# Fitting a minibinder to a GNAT acetyltransferase

The surface this binder covered was a stretch of β-sheet flanked by loops, offering hydrophobic side chains, exposed backbone and a pair of lysines. It belonged to our target, a GNAT family acetyltransferase from Peptoniphilaceae.

The target sequence: MVLASVSDICDIADIIMDCSIGQDYYPSQAILNNKLKEGIRRKEVWICKDNNIIIGVLWVMKKGMFGSYPYLHIIAVKEGWRFNGVGSKMMKYLHDNIVSTDSDFLLKKLFLLVNTDNKSAIKFYEKFEYMEICEIDSLFRKGKKERLMIKKFFKS

The starting minibinder, 66 residues long: SLKKIKKKFKKVIKFIKNDGDKEEAKKKFRELIEEALDELDNSDGKDKEEILKILSILLKFFRPLQ

The two are predicted to dock like this:
């Protein structure tokens, strides 16, 4: 996996907006593109490729949770490549390479938010040892619940 | 303890209402969040519910993507 560049924005945005998570968070591709540009500048957006095709996107905001904690914003796999272990490879890369080597992750905690209706994503995160803290009603959209989940990293 | 967390929560809210330095506010939030998460692991019943309410308020105040 490598850090994304500005030239990758269109391909990244297509993958994200093809997922429900992109449609839930971003009302338009123009808004997403602007946020992606900022995320790429901050070195928060990672991609994986197969034969020069971007097939996966990992977006980790270093201070996105409570203004101080790392936040897994988006993990997305290109249609046609889903359920082939790409998401798991990206998650392992995040935990083994990004969290372990970046001083900004010294807080030993990584947060995410997931719509409570998205049972498959919740099962995926639980497989990687994310645990529920609570559910928050109407955090982003009225009447929708988000589950706040955490993974703790122990560096004894 | 829940009493310490409530006291720190009130101080953090007061600091923010006075338009204090945002980087200093984030440090105070970090301390509060660490203590709240630690206390959650050792709490049940009403104490757990009160800590979760505090975390929910803080999360809505510092929403991701804002």
């Amino acid at each position: 996996m490598v850090l994304a560049s500005v030239s990758d924005i269109c391909d990244i945005a297509d993958i994200i907006m093809d997922c429900s998570i992109g449609q839930d968070y971003y009302p338009s591709q123009a808004i997403l593109n602007n946020k992606l540009k900022e995320g790429i500048r901050r070195k928060e957006v990672w991609i994986c490729k197969d034969n020069n095709i971007i097939i996966g996107v990992l977006w980790v905001m270093k201070k996105g949770m409570f203004g101080s904690y790392p936040y897994l914003h988006i993990i997305a796999v290109k249609e046609g490549w889903r359920f082939n272990g790409v998401g798991s490879k990206m998650m392992k890369y995040l935990h083994d390479n990004i969290v372990s080597t970046d001083s900004d992750f010294l807080l030993k905690k990584l947060f995410l938010l997931v719509n409570t209706d998205n049972k498959s994503a919740i099962k995926f995160y639980e497989k990687f040892e994310y645990m529920e803290i609570c559910e928050i009603d109407s955090l982003f959209r009225k009447g929708k619940k988000e589950r706040l989940m955490i993974k703790k990293f122990f560096k004894s | 303890s829940l009493k310490k967390i409530k006291k720190k929560f009130k101080k953090v809210i007061k600091f923010i209402k006075n338009d204090g330095d945002k980087e200093e506010a984030k440090k105070k939030f970090r301390e509060l969040i660490e203590e709240a998460l630690d206390e959650l692991d050792n709490s049940d019943g009403k104490d757990k519910e009160e800590i979760l309410k505090i975390l929910s308020i803080l999360l809505k105040f510092f929403r991701p993507l804002q």

At the outset, the binder's second helix lay against target residues F66, Y69, K109 and K152. Its third helix met the target's F66, I133 and I136, and its tail reached toward the target's Y71 and H73.

Every structure here was computed, and every effect on binding was judged from the predicted interface, not measured. A script chose the swaps, and each mutant was compared with the best design so far, which we will call the template.

## 1. L52Q + Q66N

For binding to the target, L52Q + Q66N was predicted to be highly beneficial. In the binder's third helix, L52 had rested on target I133. Glutamine instead hydrogen-bonded to that residue's backbone and leaned on target C134. Binder position 66 made no lasting contact either way, so the likelier explanation was an amide satisfying exposed strand backbone, although neither swap was tested alone. Both entered the template.

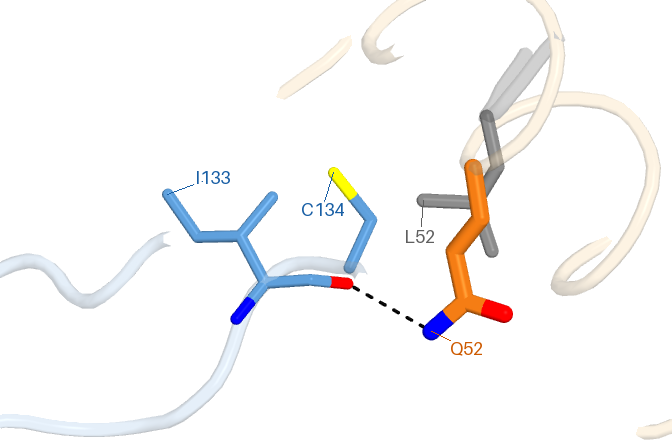
L52Q beside target I133 and C134, with the old side chain in gray, the new one in orange and target residues in blue. Only one of the repeated predictions is pictured each time, with dashes for its possible hydrogen bonds; the description keeps to bonds found in a majority of the models.

## 2. K60R + F62A

With K60R + F62A, the modelled binder appeared to hold the target more tightly. Binder K60 had touched target I136 and bonded to the backbone of D137; arginine kept both and also reached the backbone of S138, as its broad guanidinium group allows. In the tail, A62 still met target F66 without the old ring, and binder R63 gained contact with target F140. The credit could not be divided, and both swaps were carried forward.

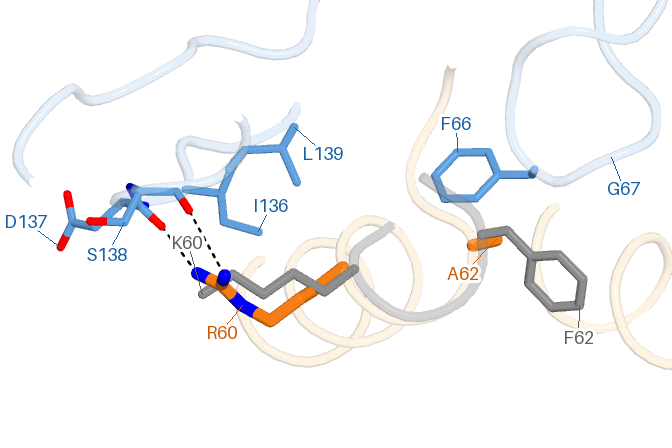
K60R + F62A with target F66, I136, D137 and S138.

## 3. K17A + R30M

When K17A + R30M was modelled, the complex was strongly destabilized. Position 17, in the binder's first helix, had no steady target partner before or after. R30, in the second, had hydrogen-bonded to target S68 and Y69 and lain against L107, whereas methionine kept only nonpolar contact with Y69. Losing those polar links probably did the damage. The template stayed as it was.

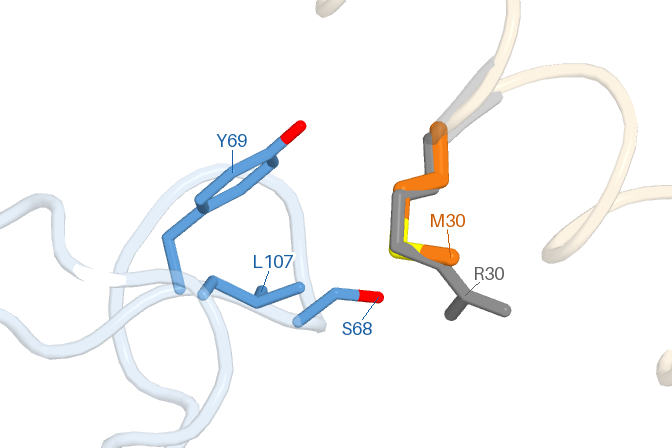
R30M with target S68, Y69 and L107.

## 4. I33V + R63D

The prediction for I33V + R63D suggested poorer binding. Valine still met target F66 and Y69 from the second helix, though with one carbon fewer. The tail's R63 had bonded to the backbone of target L139 and lain along L139 and F140, but the short aspartate only grazed F140. Either swap could have been responsible, and neither was kept.

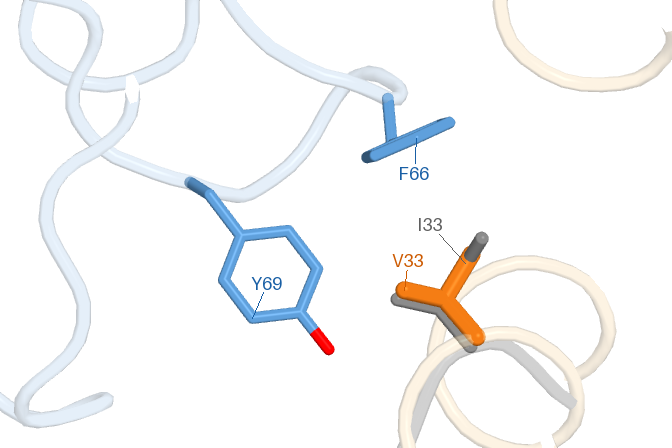
I33V with target F66 and Y69.

## 5. S56I + L65H

After S56I + L65H, the complex was expected to form about as readily as before. Serine had only brushed the target from the third helix, while isoleucine settled onto C134 and I136. In the tail, histidine kept leucine's target partners, Y25, M61, H73 and F140, and added Y71. However, binder R60 and R63 lost some contacts, so gains and losses may have cancelled. The template was unchanged.

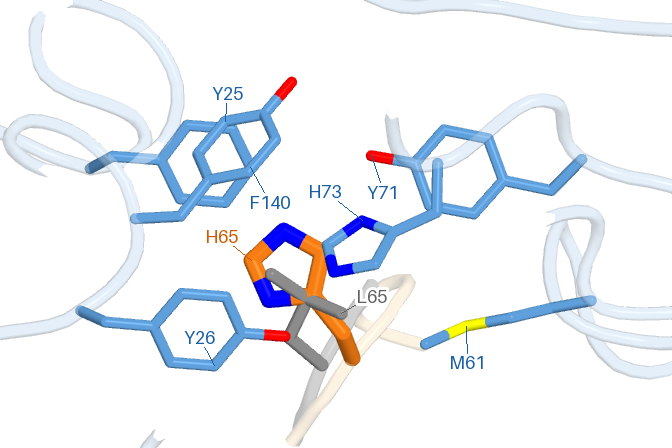
L65H among target Y25, M61, Y71, H73 and F140.

## 6. R30K + E34W

The binder with R30K + E34W fell far short of the template in predicted binding. In the second helix, E34 had formed a hydrogen bond with target Y69 and a salt bridge with K109. Tryptophan is bulky and uncharged, and lysine offers fewer hydrogen-bond donors than binder R30 had presented to the target's S68 loop. This mutant could not be placed reliably on the target, so those explanations were inferences, and it was dropped.

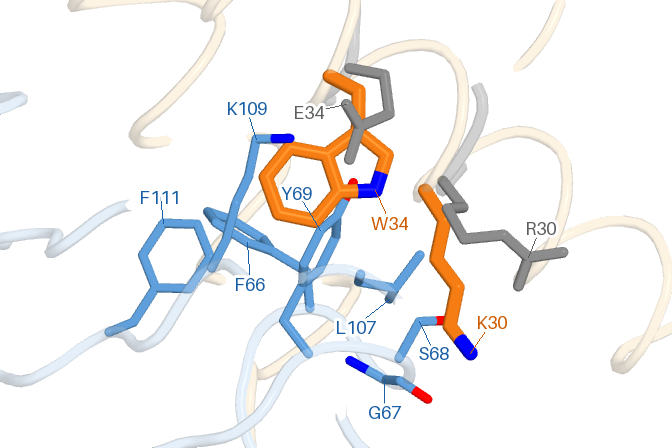
R30K + E34W laid onto the earlier design's pose, near target S68, Y69, L107 and K109.

## 7. S56W + L65H

For computed binding, S56W + L65H was very harmful. Tryptophan reached target I136, but binder H65 now only skimmed target K35, M61 and H73, and binder L37 and L40 lost target I133. Recall that mutant 5 differed only in having isoleucine at position 56. That pointed to the tryptophan, whose large ring perhaps pushed the helices away from the surface. Neither swap was retained.

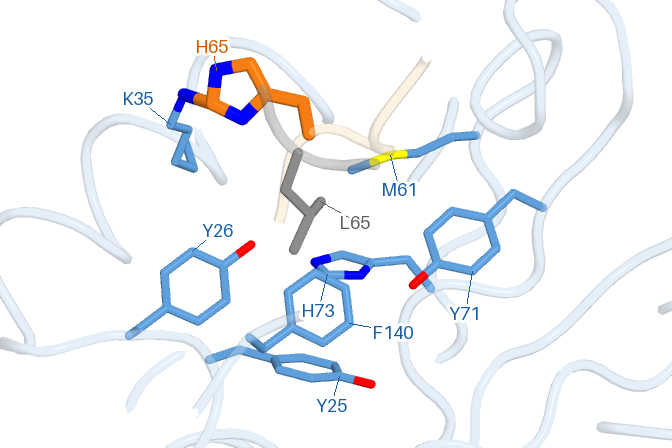
L65H with target Y25, K35, M61, H73 and F140.

## 8. E34F + L59F

With E34F + L59F, the binder was predicted to hold on far less tightly. L59, in the third helix, had nestled among target M65, F66, I136, L139 and L148, where a rigid ring may not have fitted. E34F also removed the carboxylate that had served target Y69 and K109. No trustworthy arrangement emerged to separate these possibilities, and the template stood.

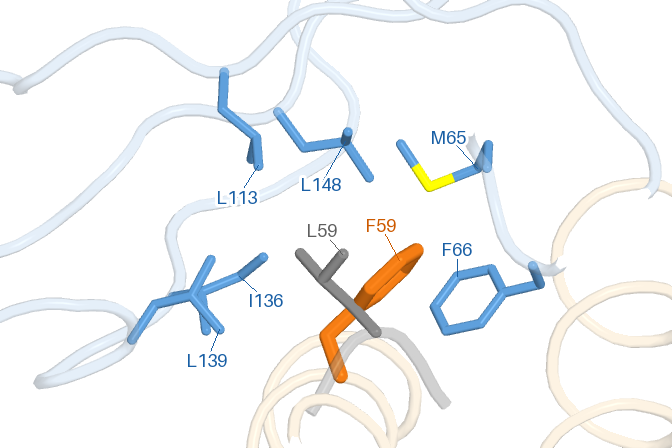
L59F among target M65, F66, I136, L139 and L148.

## 9. K3E + R63P

When K3E + R63P was modelled, the stability of the complex was essentially unaffected. Binder position 3, in the first helix, made no steady contact with either charge. Proline gave up R63's hold on target L139 and F140, while binder L65 traded target Y25 and H73 for a backbone hydrogen bond with G64. The tail seemed able to compensate by rearranging, but the swaps were not adopted.

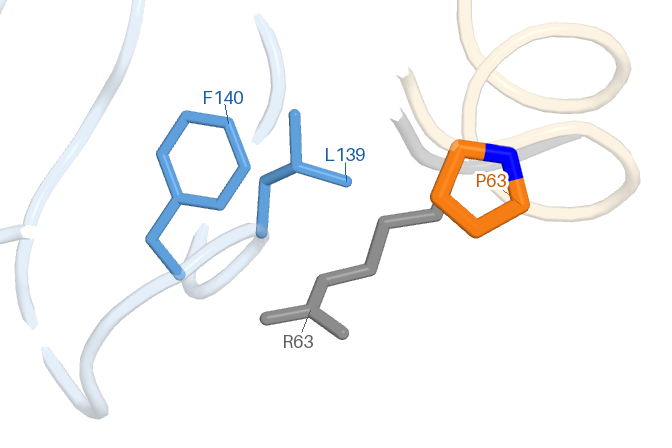
R63P with target L139 and F140.

## 10. E34A + D41A

The calculation for E34A + D41A suggested much poorer binding. These acids on the second helix had paired with target K109 and K152, respectively. Alanines could make neither salt bridge, nor the hydrogen bond to target Y69, and the mutant found no convincing position. Charge pairing probably mattered here, though each acid's share was unknown. The template kept both acids.

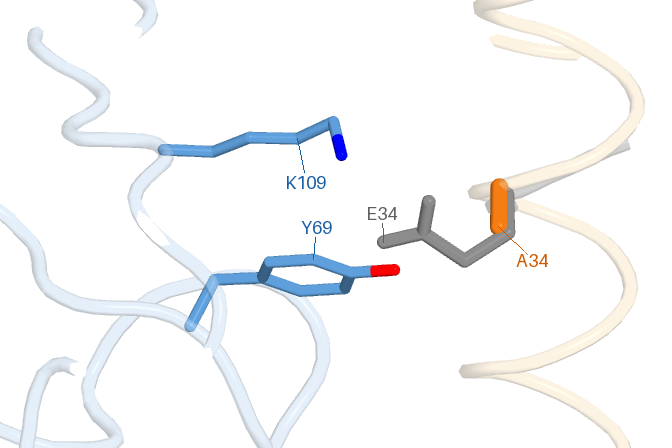
E34A laid onto the earlier design's pose, beside target Y69 and K109.

## 11. R60G + P64T

After R60G + P64T, the complex was expected to form far less readily. Binder R60 had bonded to the backbone of target D137 and S138, and binder P64 had sat against target M65, Y71 and L113. The mutant's placement was too uncertain to read. Glycine removed a side chain and may have frayed the third helix, while threonine may have loosened the tail. Both were discarded.

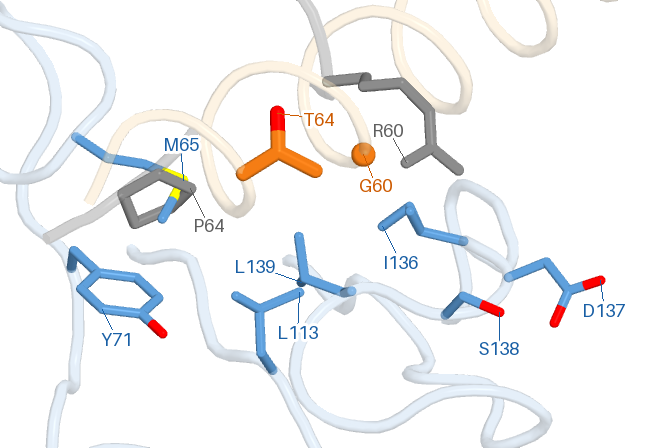
R60G + P64T with target M65, Y71, L113, D137 and S138.

## 12. D41N + L55A

The binder with D41N + L55A badly underperformed the template in the prediction, with no dependable binding geometry. Asparagine lacked the charge that D41 had offered target K152. Binder L55 had only grazed target F66, I133 and C134, so any cost of trimming it may have involved support for the third helix. Neither swap went forward.

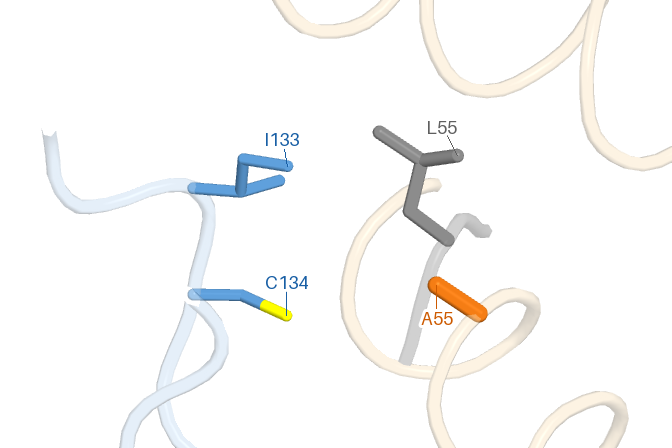
L55A with target I133 and C134.

## 13. F29K + L40N

For binding, F29K + L40N was predicted to be harmful. Both swaps made the second helix more polar. Binder F29 had rested against target F66, and lysine bonded to that residue's backbone instead. Binder L40 had covered target I133, which asparagine hardly reached. The new hydrogen bond apparently did not repay the lost hydrophobic contact, and the template was retained.

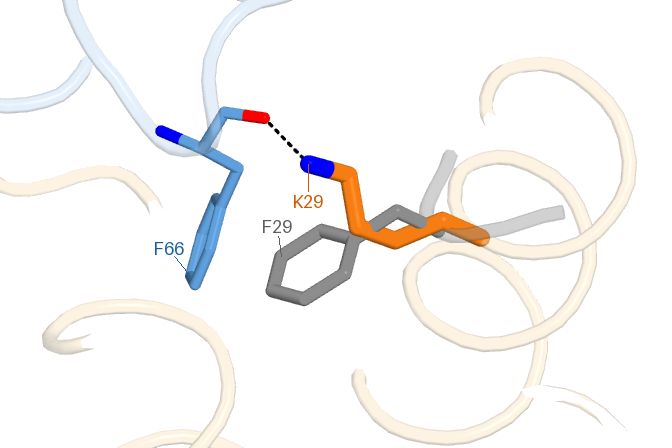
F29K beside target F66.

## 14. I33L + L37A

With I33L + L37A, the modelled binder appeared to grip far more weakly. From the second helix, I33 had met target F66 and Y69, and L37 had met target K109 and I133. The new contacts could not be established. Alanine plausibly left a gap, and leucine's different branching may have suited the aromatic rings less well. The mutant was set aside.

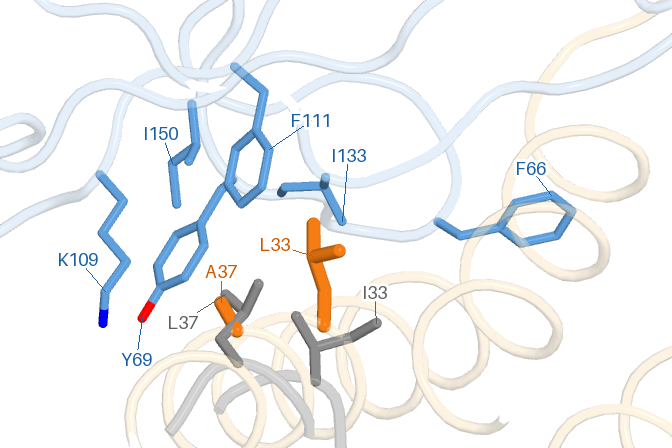
I33L + L37A with target F66, Y69, K109 and I133.

## 15. E34M + L40M

When E34M + L40M was modelled, the complex was greatly destabilized and had no reliable arrangement. Methionine preserved the hydrophobic character of binder L40, which had faced target I133, but could not replace E34's polar bonds to target Y69 and K109. Every mutant lacking E34 had now fared badly, which suggested a need for the acid, although a second swap always came along. The template held.

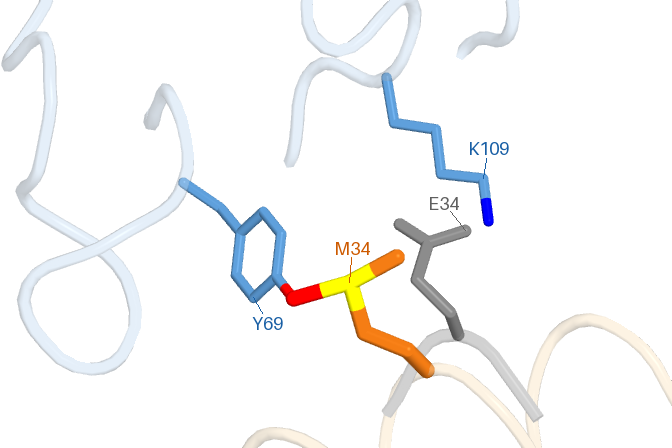
E34M with target Y69 and K109.

## 16. L37G + L58Q

The prediction for L37G + L58Q pointed to much weaker binding, with no clear placement on the target. Glycine erased the side chain that had met target K109 and I133, and it tends to weaken helices. Binder L58 had only brushed target F66, but a polar replacement might have disturbed the binder's own core. Both leucines stayed in the template.

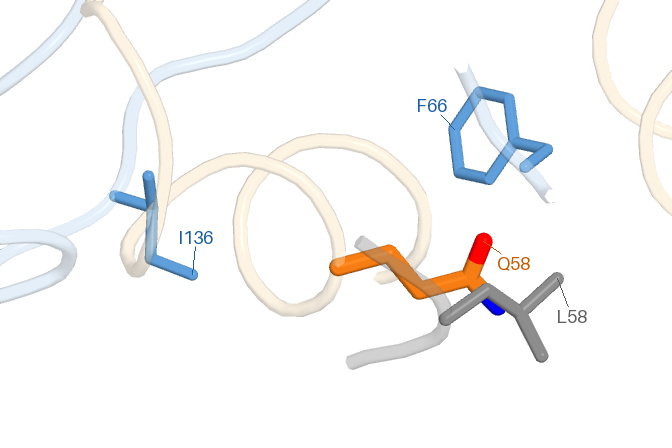
L58Q laid onto the earlier design's pose, near target F66 and I136.

## 17. K26F + P64E

After K26F + P64E, the complex was expected to form about as readily as the template's. In the second helix, K26 had scarcely reached target S68, whereas phenylalanine lay against target F66 and G67. In the tail, glutamate abandoned proline's contacts with target M65, Y71 and L113. A gain at one site may have offset a loss at the other. Neither swap was taken up.

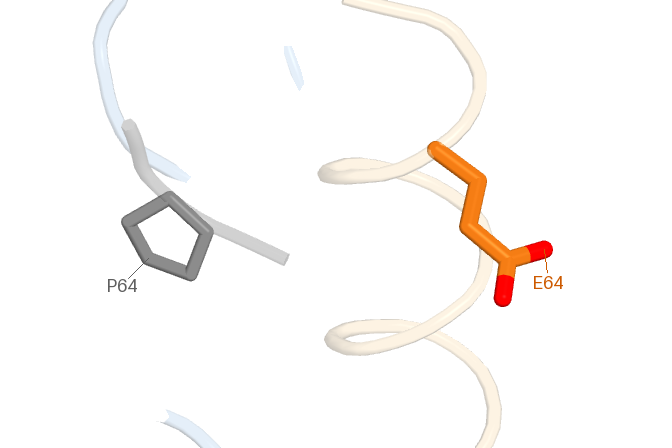
P64E, with the old binder laid onto the new pose and no target residue close enough to be drawn.

## 18. L40I + D41E

The binder with L40I + D41E trailed the template in predicted binding. Glutamate preserved the salt bridge to target K152, but isoleucine made only glancing contact with target I133, where leucine had sat snugly. Binder L59 also lost target L148. Branching or reach seemed to matter even when chemical character was conserved, and the swaps were left behind.

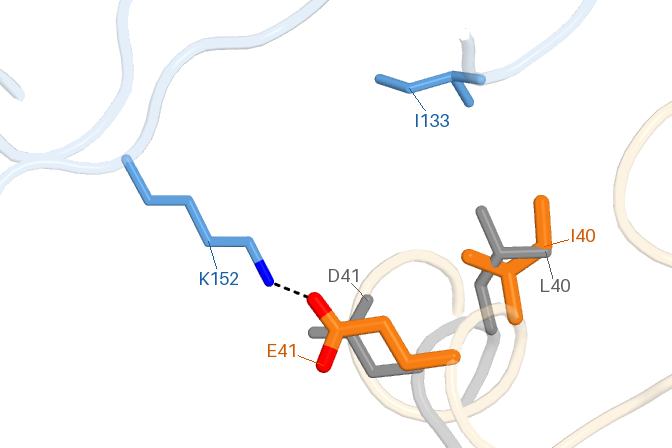
L40I + D41E with target I133 and K152.

## 19. I13M + S56I

For binding to the target, I13M + S56I was predicted to be beneficial. Isoleucine again replaced serine's faint touch with nonpolar contact on target C134 and I136, and binder L58 and L65 gained target F66 and Y71, respectively. Binder R60 and R63 shed some contacts, including R60's bond to target S138, which thus seemed dispensable. Position 13, in the first helix, had no steady target partner before or after. Since S56I had brought no net gain in mutant 5, either L65H had masked a benefit or I13M helped indirectly. Both swaps were kept.

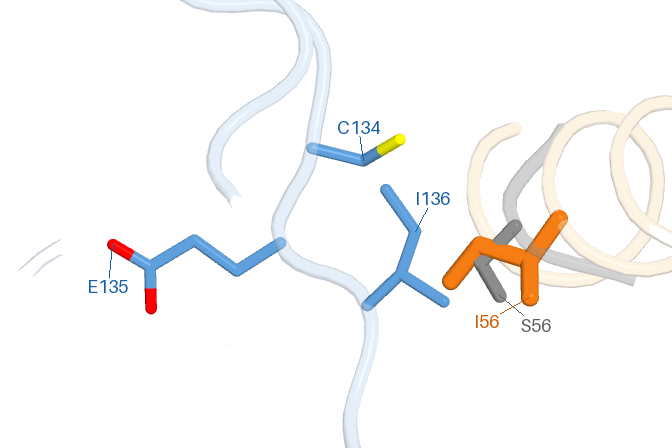
S56I with target C134, E135 and I136.

## What this target wanted from a binder

The best design carried I13M + L52Q + S56I + K60R + F62A + Q66N. Its interface was confidently modelled, and its predicted binding was far better than the starting design's.

Its sequence: SLKKIKKKFKKVMKFIKNDGDKEEAKKKFRELIEEALDELDNSDGKDKEEIQKILIILLRFARPLN

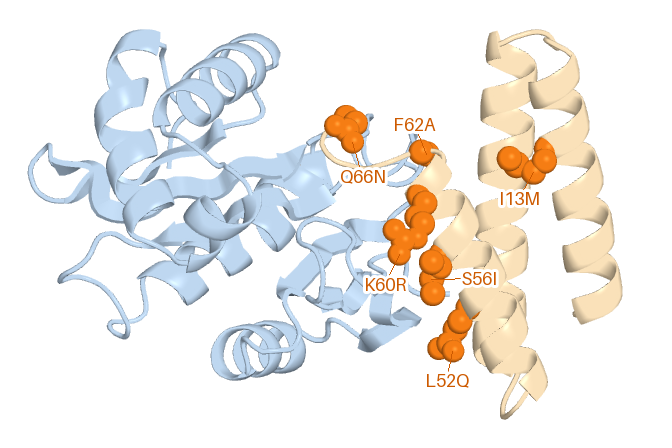
The whole final complex, with the target in pale blue, the binder in pale orange and side chains that differ from the start as orange spheres.

Because the swaps came in pairs, the lessons for single positions remained inferences. The predictions favored a closely fitted hydrophobic center: binder F29, I33 and L59 around target F66, leucines at 37 and 40 over target K109 and I133, and a medium-sized isoleucine at 56 against target C134 and I136.

Around that center, they favored specific polar partners. Binder E34 and D41 answered target K109 and K152, arginine at 30 lay beside target Y69, and binder Q52 and R60 bonded to the target backbone at I133 and D137. The binder's tail covered more hydrophobic surface but was more forgiving, accepting some changes at positions 62 through 65.

The predictions disfavored mutants that neutralized the two acids, replaced R30, shrank L37, reshaped L40, or put large aromatic rings at binder positions 56 or 59.